# Side-chain swaps in a nanobody against an Asp23 family protein

The starting design was a 117-residue nanobody (VHH) modelled against an actinomycete protein of the cell envelope-related Asp23 family, possibly a single domain of it. All structures and changes in binding described here came from computation, and none was checked by experiment. Residues are numbered sequentially along each chain, not by an antibody scheme.

Target sequence: MSTPDDHPADLVAHAVLAVPGVLDLHGGAPGEVATYLPGRRVRGVRLLEPGCEVHVVLDWTAPLGDTTDRIRAALRPIVDAPVHVFVEDVAVSEGQHP

Starting nanobody: QVQLQESGGGLVEAGGSLRLSCLGSGLTFSLLALGWFRQAPGKEREFVASISARFGRINYADSVKGRFTISRDNAKNTVYLQMSSLKPEDTAVYYCAGRGISTPDVWGQGTQVTVSS

Predicted complex (target, then binder):
Amino acid sequence: MSTPDDHPADLVAHAVLAVPGVLDLHGGAPGEVATYLPGRRVRGVRLLEPGCEVHVVLDWTAPLGDTTDRIRAALRPIVDAPVHVFVEDVAVSEGQHP
Amino acid sequence: QVQLQESGGGLVEAGGSLRLSCLGSGLTFSLLALGWFRQAPGKEREFVASISARFGRINYADSVKGRFTISRDNAKNTVYLQMSSLKPEDTAVYYCAGRGISTPDVWGQGTQVTVSS
């Protein structure tokens, strides 16, 4: 129903969360990484001049290199390089297990 | 490389409780996502519970929510599974597993839990 409307940070967050293996965005320790907007924030996204940082939680099974490459590819039409990907945590999701 | 060893399994009556422990070796234990899995005879191994590597994000399988609790103590290199309100359907070999960002999966050898009616 709701359409994200669409500060560049919202576009970045949406694209990152759509990448397989990404479970969430995260503000890091002590939790400050975000884009701060009137009345809200986009956690885990920091826009730069140029580029951005994204801070993520990855699924245990996600191949690190492939997943970070897919994040960068997903963000290419949205922001200029560089894209810095920080993996803040690793978690297990409920899925197939070896 | 980290090695994992489970303990605390045994025979328990339905409705009872057990606490499983998983002792890890090595200095990188605190960097691992950790989980408990189980395999009953004739069934595929299934997820039970997990706790994330850094910020303590916890997940449970629907079948154990409200009955089982995962926790970790990094100072003791140990992850725990507190099992309560046990049912015969919980009978299985329970495995501890861990993985970090750049490490291969590590698995314990398993501990048997048997719940009698």

The nanobody's CDR2 lay along the target's Glu88 to Val92, hydrogen bonding to Asp89 and to the backbone of Val90 and Val92. Its Arg54 and Arg57 formed salt bridges with target Glu88 and Asp24, respectively. CDR3 and framework Phe37 gathered around the target's Trp60. Each candidate was compared with the baseline, the best design up to that point.

## Asn59Gln/Ile101Pro

The Asn59Gln/Ile101Pro pair gave a predicted loss against the starting design. In CDR2, Asn59 had hydrogen bonded to the backbone of target Val92, whereas the longer glutamine reached the backbone of Glu94 and lay against Ser93. In CDR3, Ile101 had touched the target's Leu64, Val87 and Val90, but proline kept only Val90. Reduced hydrophobic cover was a plausible cause, although the swaps were not tested separately.

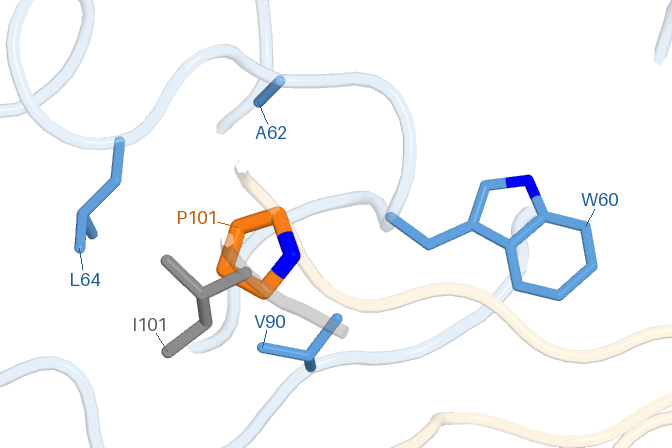
Ile101Pro near target Trp60, Ala62, Leu64 and Val90, with the old binder laid onto the new pose (old side chain gray, new orange, target blue). Throughout, dashed lines are the polar contacts of just the one model drawn; the discussion ignores those that don't recur across predictions.

## Asn59Val

Asn59Val was predicted to be advantageous. Valine gave up the hydrogen bond to the target's Val92 backbone and instead rested against Val92 and Glu94, suggesting that nonpolar contact suited this spot better. Elsewhere, binder Arg99 gained a hydrogen bond to the backbone of target Ala62, and binder Asp62 no longer sat near the like charge of target Glu94. This candidate became the baseline.

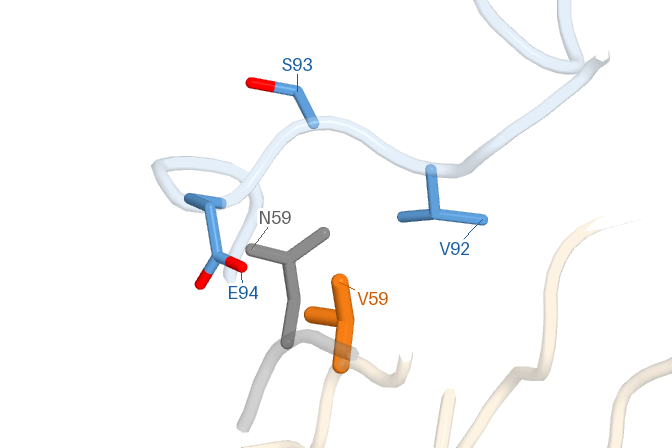
Asn59Val beside target Val92, Ser93 and Glu94.

## Phe55His

Phe55His was expected to reduce affinity. The CDR2 phenylalanine had spread across target His26, Gly28, Ala29, Glu88 and Asp89. Histidine added a hydrogen bond to the Glu88 backbone but lost Gly28 and Ala29, so the smaller, more polar ring apparently covered this loop less well.

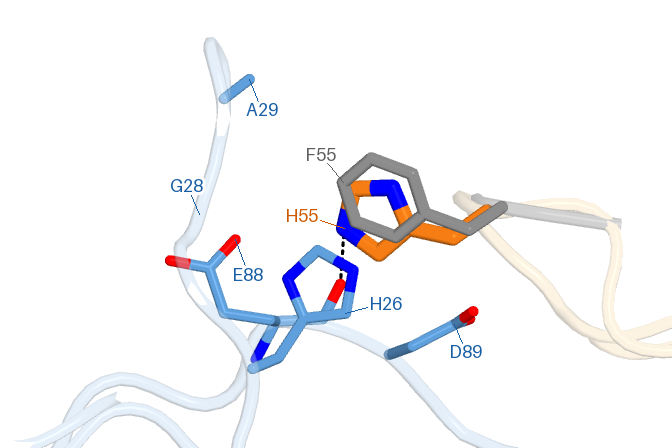
Phe55His with target His26, Gly28, Ala29, Glu88 and Asp89.

## Ser52Tyr

A large predicted loss followed Ser52Tyr. The CDR2 serine had hydrogen bonded to target Asp89 while sitting against Ala91. The tyrosine variant could not be placed reliably on the target, perhaps because a bulky ring could not reproduce that short-range bond.

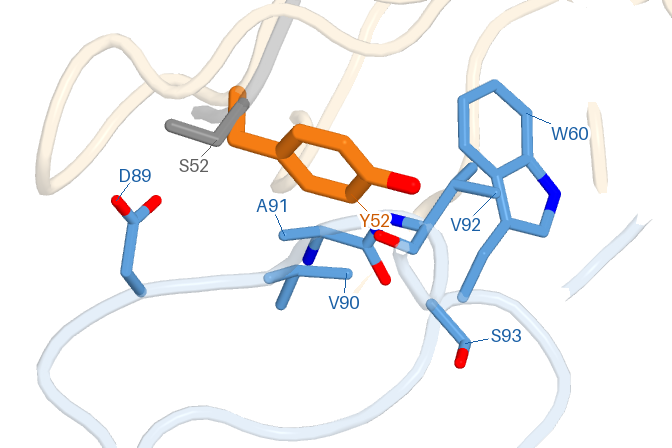
Ser52Tyr, laid onto the earlier design's pose, with target Trp60 and Asp89 through Ser93.

## Ala33Val

Ala33Val was predicted to be severely damaging. In CDR1, valine kept alanine's contacts with target Trp60 and Val90 and added Ala91. However, binder Ala97 lost Trp60, Val59 lost target Val92, and Arg99 lost its bond to target Ala62. The branched side chain may have wedged the surfaces apart.

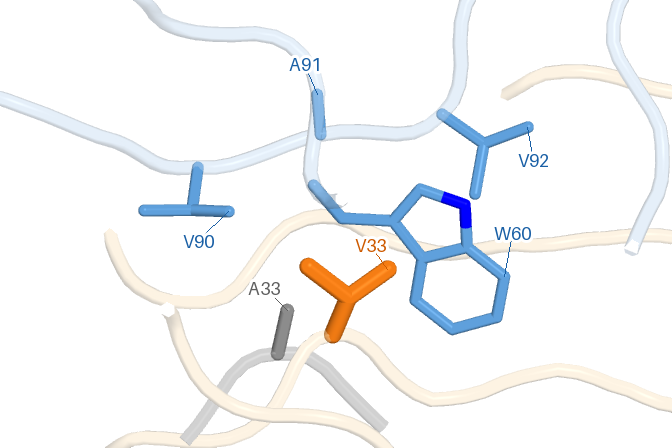
Ala33Val among target Trp60, Val90, Ala91 and Val92.

## Ser52Pro

Ser52Pro was expected to reduce affinity sharply. Lacking a hydroxyl, proline lost the hydrogen bond to target Asp89 and only grazed Asp89, Val90 and Ala91. The backbone bond between binder Ala53 and target Val90 also disappeared. New hydrogen bonds from binder Arg54 and Gly56 did not appear to compensate, suggesting that compactness alone was insufficient at position 52.

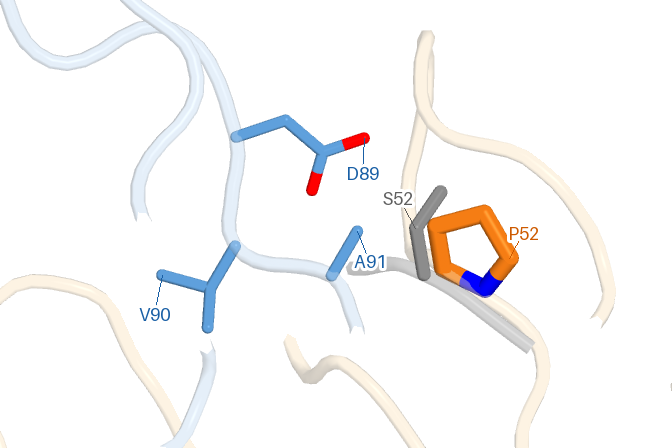
Ser52Pro facing target Asp89, Val90 and Ala91.

## Phe55Asn/Arg99Ala

Together, Phe55Asn and Arg99Ala produced a large predicted loss, and the complex became too uncertain to interpret. The swaps removed both the ring covering the target's His26 to Ala29 loop and the CDR3 arginine that bonded to the backbone of target Trp60 and Ala62. Either could have been responsible.

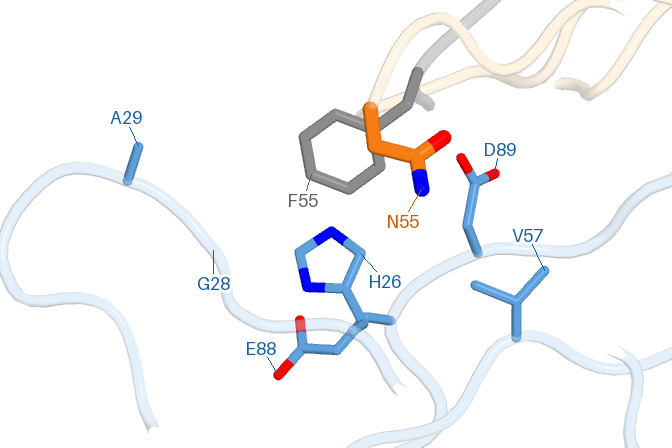
Phe55Asn with target His26, Gly28, Ala29, Val57, Glu88 and Asp89.

## Arg99Trp

On its own, Arg99Trp was predicted to be highly damaging. Arginine had both lain against target Trp60 and hydrogen bonded to the surrounding backbone. No dependable binding mode emerged with tryptophan, whose rigid ring probably could not match arginine's reach or hydrogen bonding.

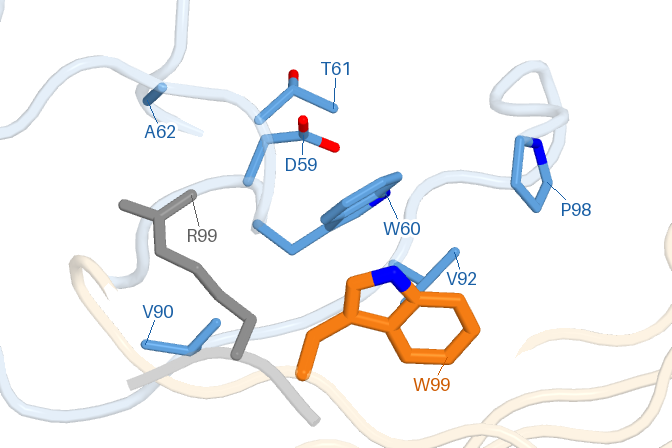
Arg99Trp with target Asp59 through Ala62, Val90, Val92 and Pro98.

## Ser52Gln

Ser52Gln brought a large predicted loss and left the nanobody's placement unresolved. Glutamine can donate hydrogen bonds, but it was probably too long to take over serine's bond to target Asp89 so close to Ala91.

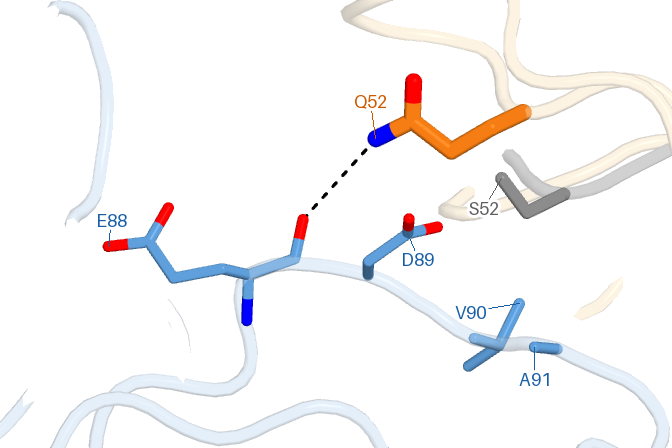
Ser52Gln near target Glu88, Asp89, Val90 and Ala91.

## Phe55Gly/Val59Asn

The Phe55Gly/Val59Asn candidate was expected to reduce affinity greatly, and it yielded no trustworthy complex. Restoring Asn59 undid the valine that had met target Val92 and Glu94, but the starting design had docked with that asparagine. The loss of the Phe55 ring from the target's His26 to Ala29 loop was therefore the likelier main cause.

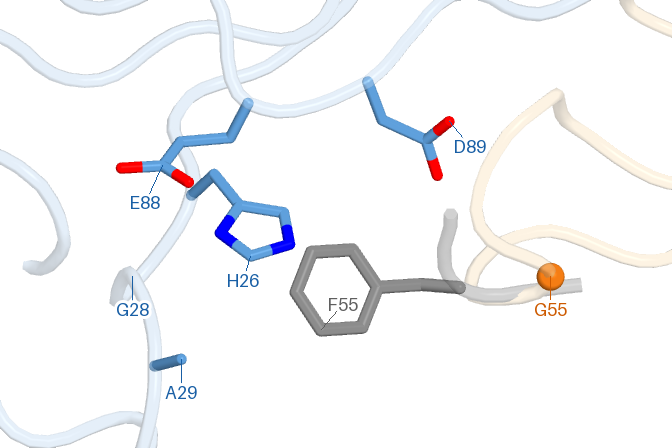
Phe55Gly with target His26, Gly28, Ala29, Glu88 and Asp89.

## Ser52His/Val59Ser

Ser52His/Val59Ser was predicted to be very damaging, with no credible docking arrangement. A ring replaced the small donor to target Asp89, and a polar residue replaced the valine against target Val92. Both changes ran against earlier trends, but their shares could not be separated.

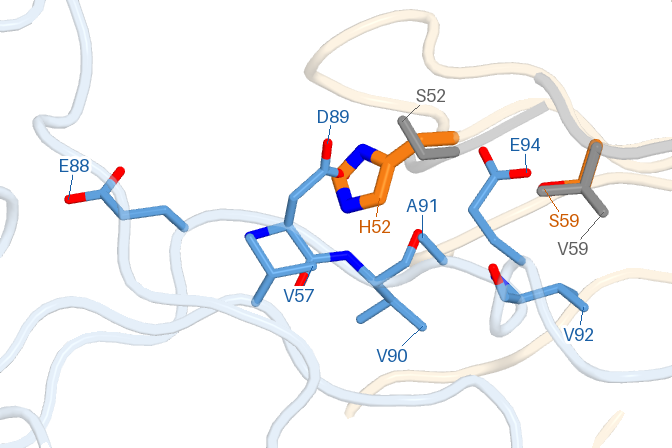
Ser52His/Val59Ser, laid onto the earlier design's pose, with target Val57, Glu88 through Val92, and Glu94.

## Arg54Ala

Arg54Ala was predicted to be tolerated, leaving binding about the same. Alanine lost the salt bridge to target Glu88 but kept the backbone hydrogen bond and contact with Asp89, while a few neighbouring contacts shifted. The bridge thus seemed to contribute little, as is common for solvent-exposed charge pairs. The baseline retained arginine.

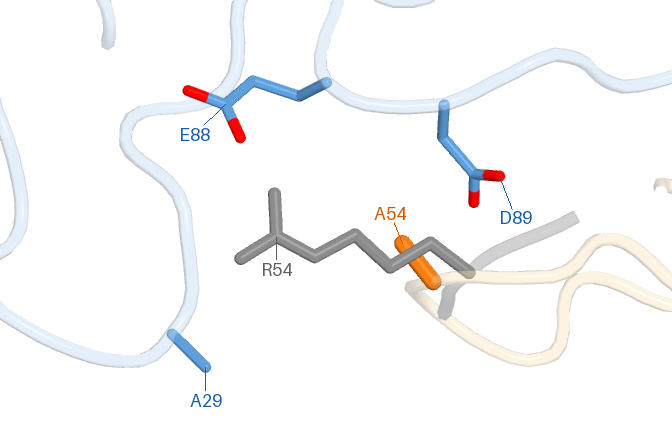
Arg54Ala beside target Ala29, Glu88 and Asp89.

## Gly35Ser

Gly35Ser led to a large predicted loss. This CDR1 glycine had only brushed target Trp60, whereas serine pressed against it. Binder Ala97 lost Trp60, and Val59 and Phe47 lost target Val92 and Pro98, respectively. The absence of a side chain may have provided room that the tryptophan needed.

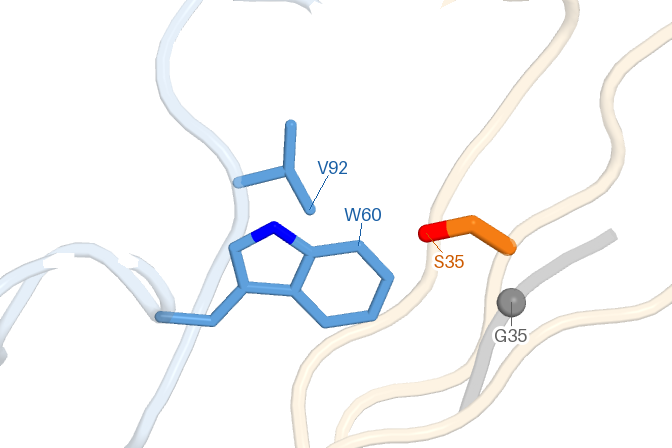
Gly35Ser with target Trp60 and Val92.

## Ala53Lys/Asp105Ile

Ala53Lys/Asp105Ile was expected to reduce affinity substantially, and its position on the target could not be established. In the baseline, the Ala53 backbone had bonded to target Asp89 and Val90, and CDR3 Asp105 had hydrogen bonded to target Trp60. Lysine may have crowded the strand, and isoleucine's side chain could not hydrogen bond, but neither effect was isolated.

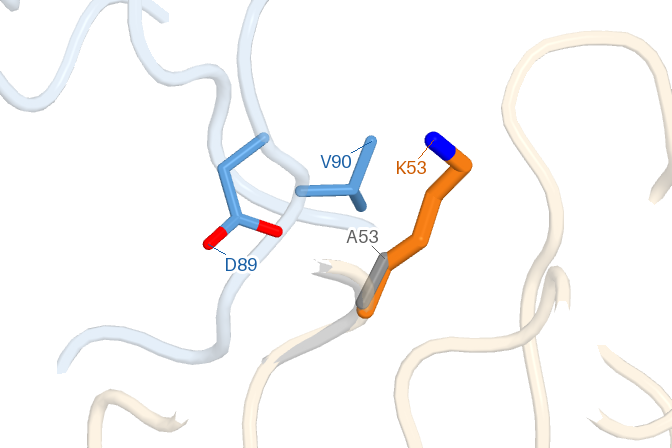
Ala53Lys next to target Asp89 and Val90.

## Ala53Ser/Asp105Thr

Ala53Ser/Asp105Thr was expected to enhance affinity. Ser53 preserved the backbone bonds and added side-chain hydrogen bonds to target Asp89 and the Val90 backbone. Thr105 kept a hydrogen bond to target Trp60 and also made close contact with it. Each small hydroxyl-bearing residue seemed to suit its site, although the gain could be credited only to the pair. Both were carried into the new baseline.

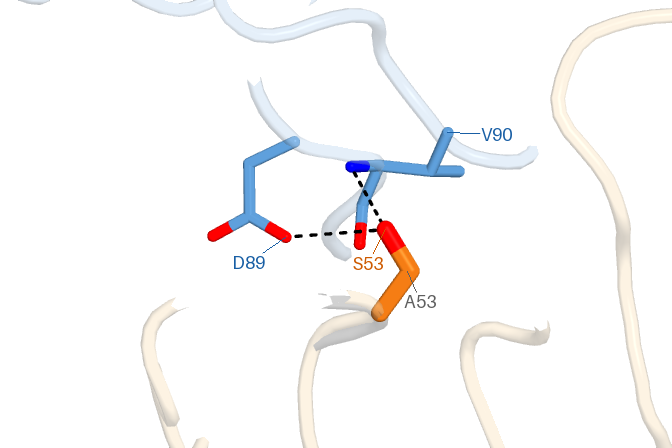
Ala53Ser next to target Asp89 and Val90.

## Arg54Gly/Thr105Asn

With Arg54Gly/Thr105Asn, the predicted loss was large and no reliable complex was obtained. Since alanine had been tolerated at position 54, losing the bridge to target Glu88 seemed an insufficient explanation. Glycine may have loosened CDR2, or asparagine may have fitted target Trp60 less well than threonine.

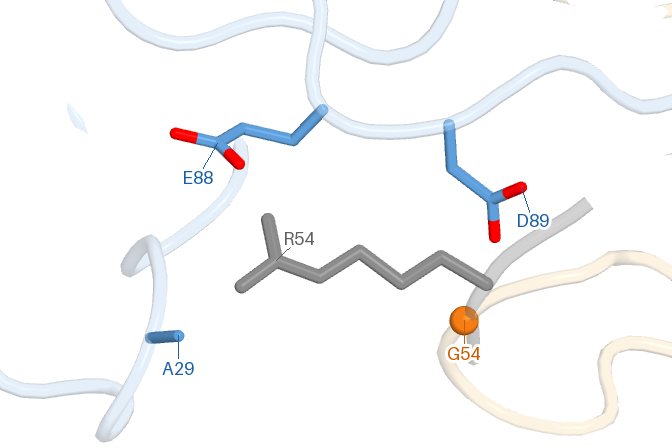
Arg54Gly with target Ala29, Glu88 and Asp89.

## The final design

The best design combined Ala53Ser/Asn59Val/Asp105Thr. It showed a large predicted gain over the start, and its interface was modelled with confidence.

Final nanobody: QVQLQESGGGLVEAGGSLRLSCLGSGLTFSLLALGWFRQAPGKEREFVASISSRFGRIVYADSVKGRFTISRDNAKNTVYLQMSSLKPEDTAVYYCAGRGISTPTVWGQGTQVTVSS

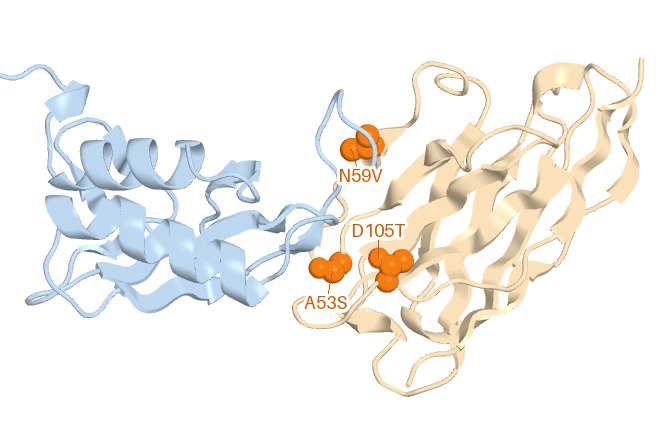
The final complex, with the target pale blue, the binder pale orange and the side chains that differ from the start as orange spheres.

## What the target asks of a binder

The predictions favored small hydrogen-bond donors facing the target's Asp89 and Val90: serine at binder position 52 and, as part of a paired swap, at 53. They favored nonpolar cover on either side, with Phe55 over the target's His26 to Ala29 loop and Val59 against target Val92. Binder Ile101 covered the target's Leu64, Val87 and Val90, although it was never varied alone.

Around target Trp60, the preferred arrangement was binder Arg99 bonding to the backbone, Thr105 supplying a hydrogen bond and close contact, and Ala33 and Gly35 leaving space. The salt bridge from binder Arg54 appeared dispensable. The predictions argued against added bulk at binder positions 33, 35 and 52, proline at 52, smaller or more polar residues at 55, and tryptophan at 99. An extra contact was no sign of a predicted gain when neighbouring contacts were lost with it.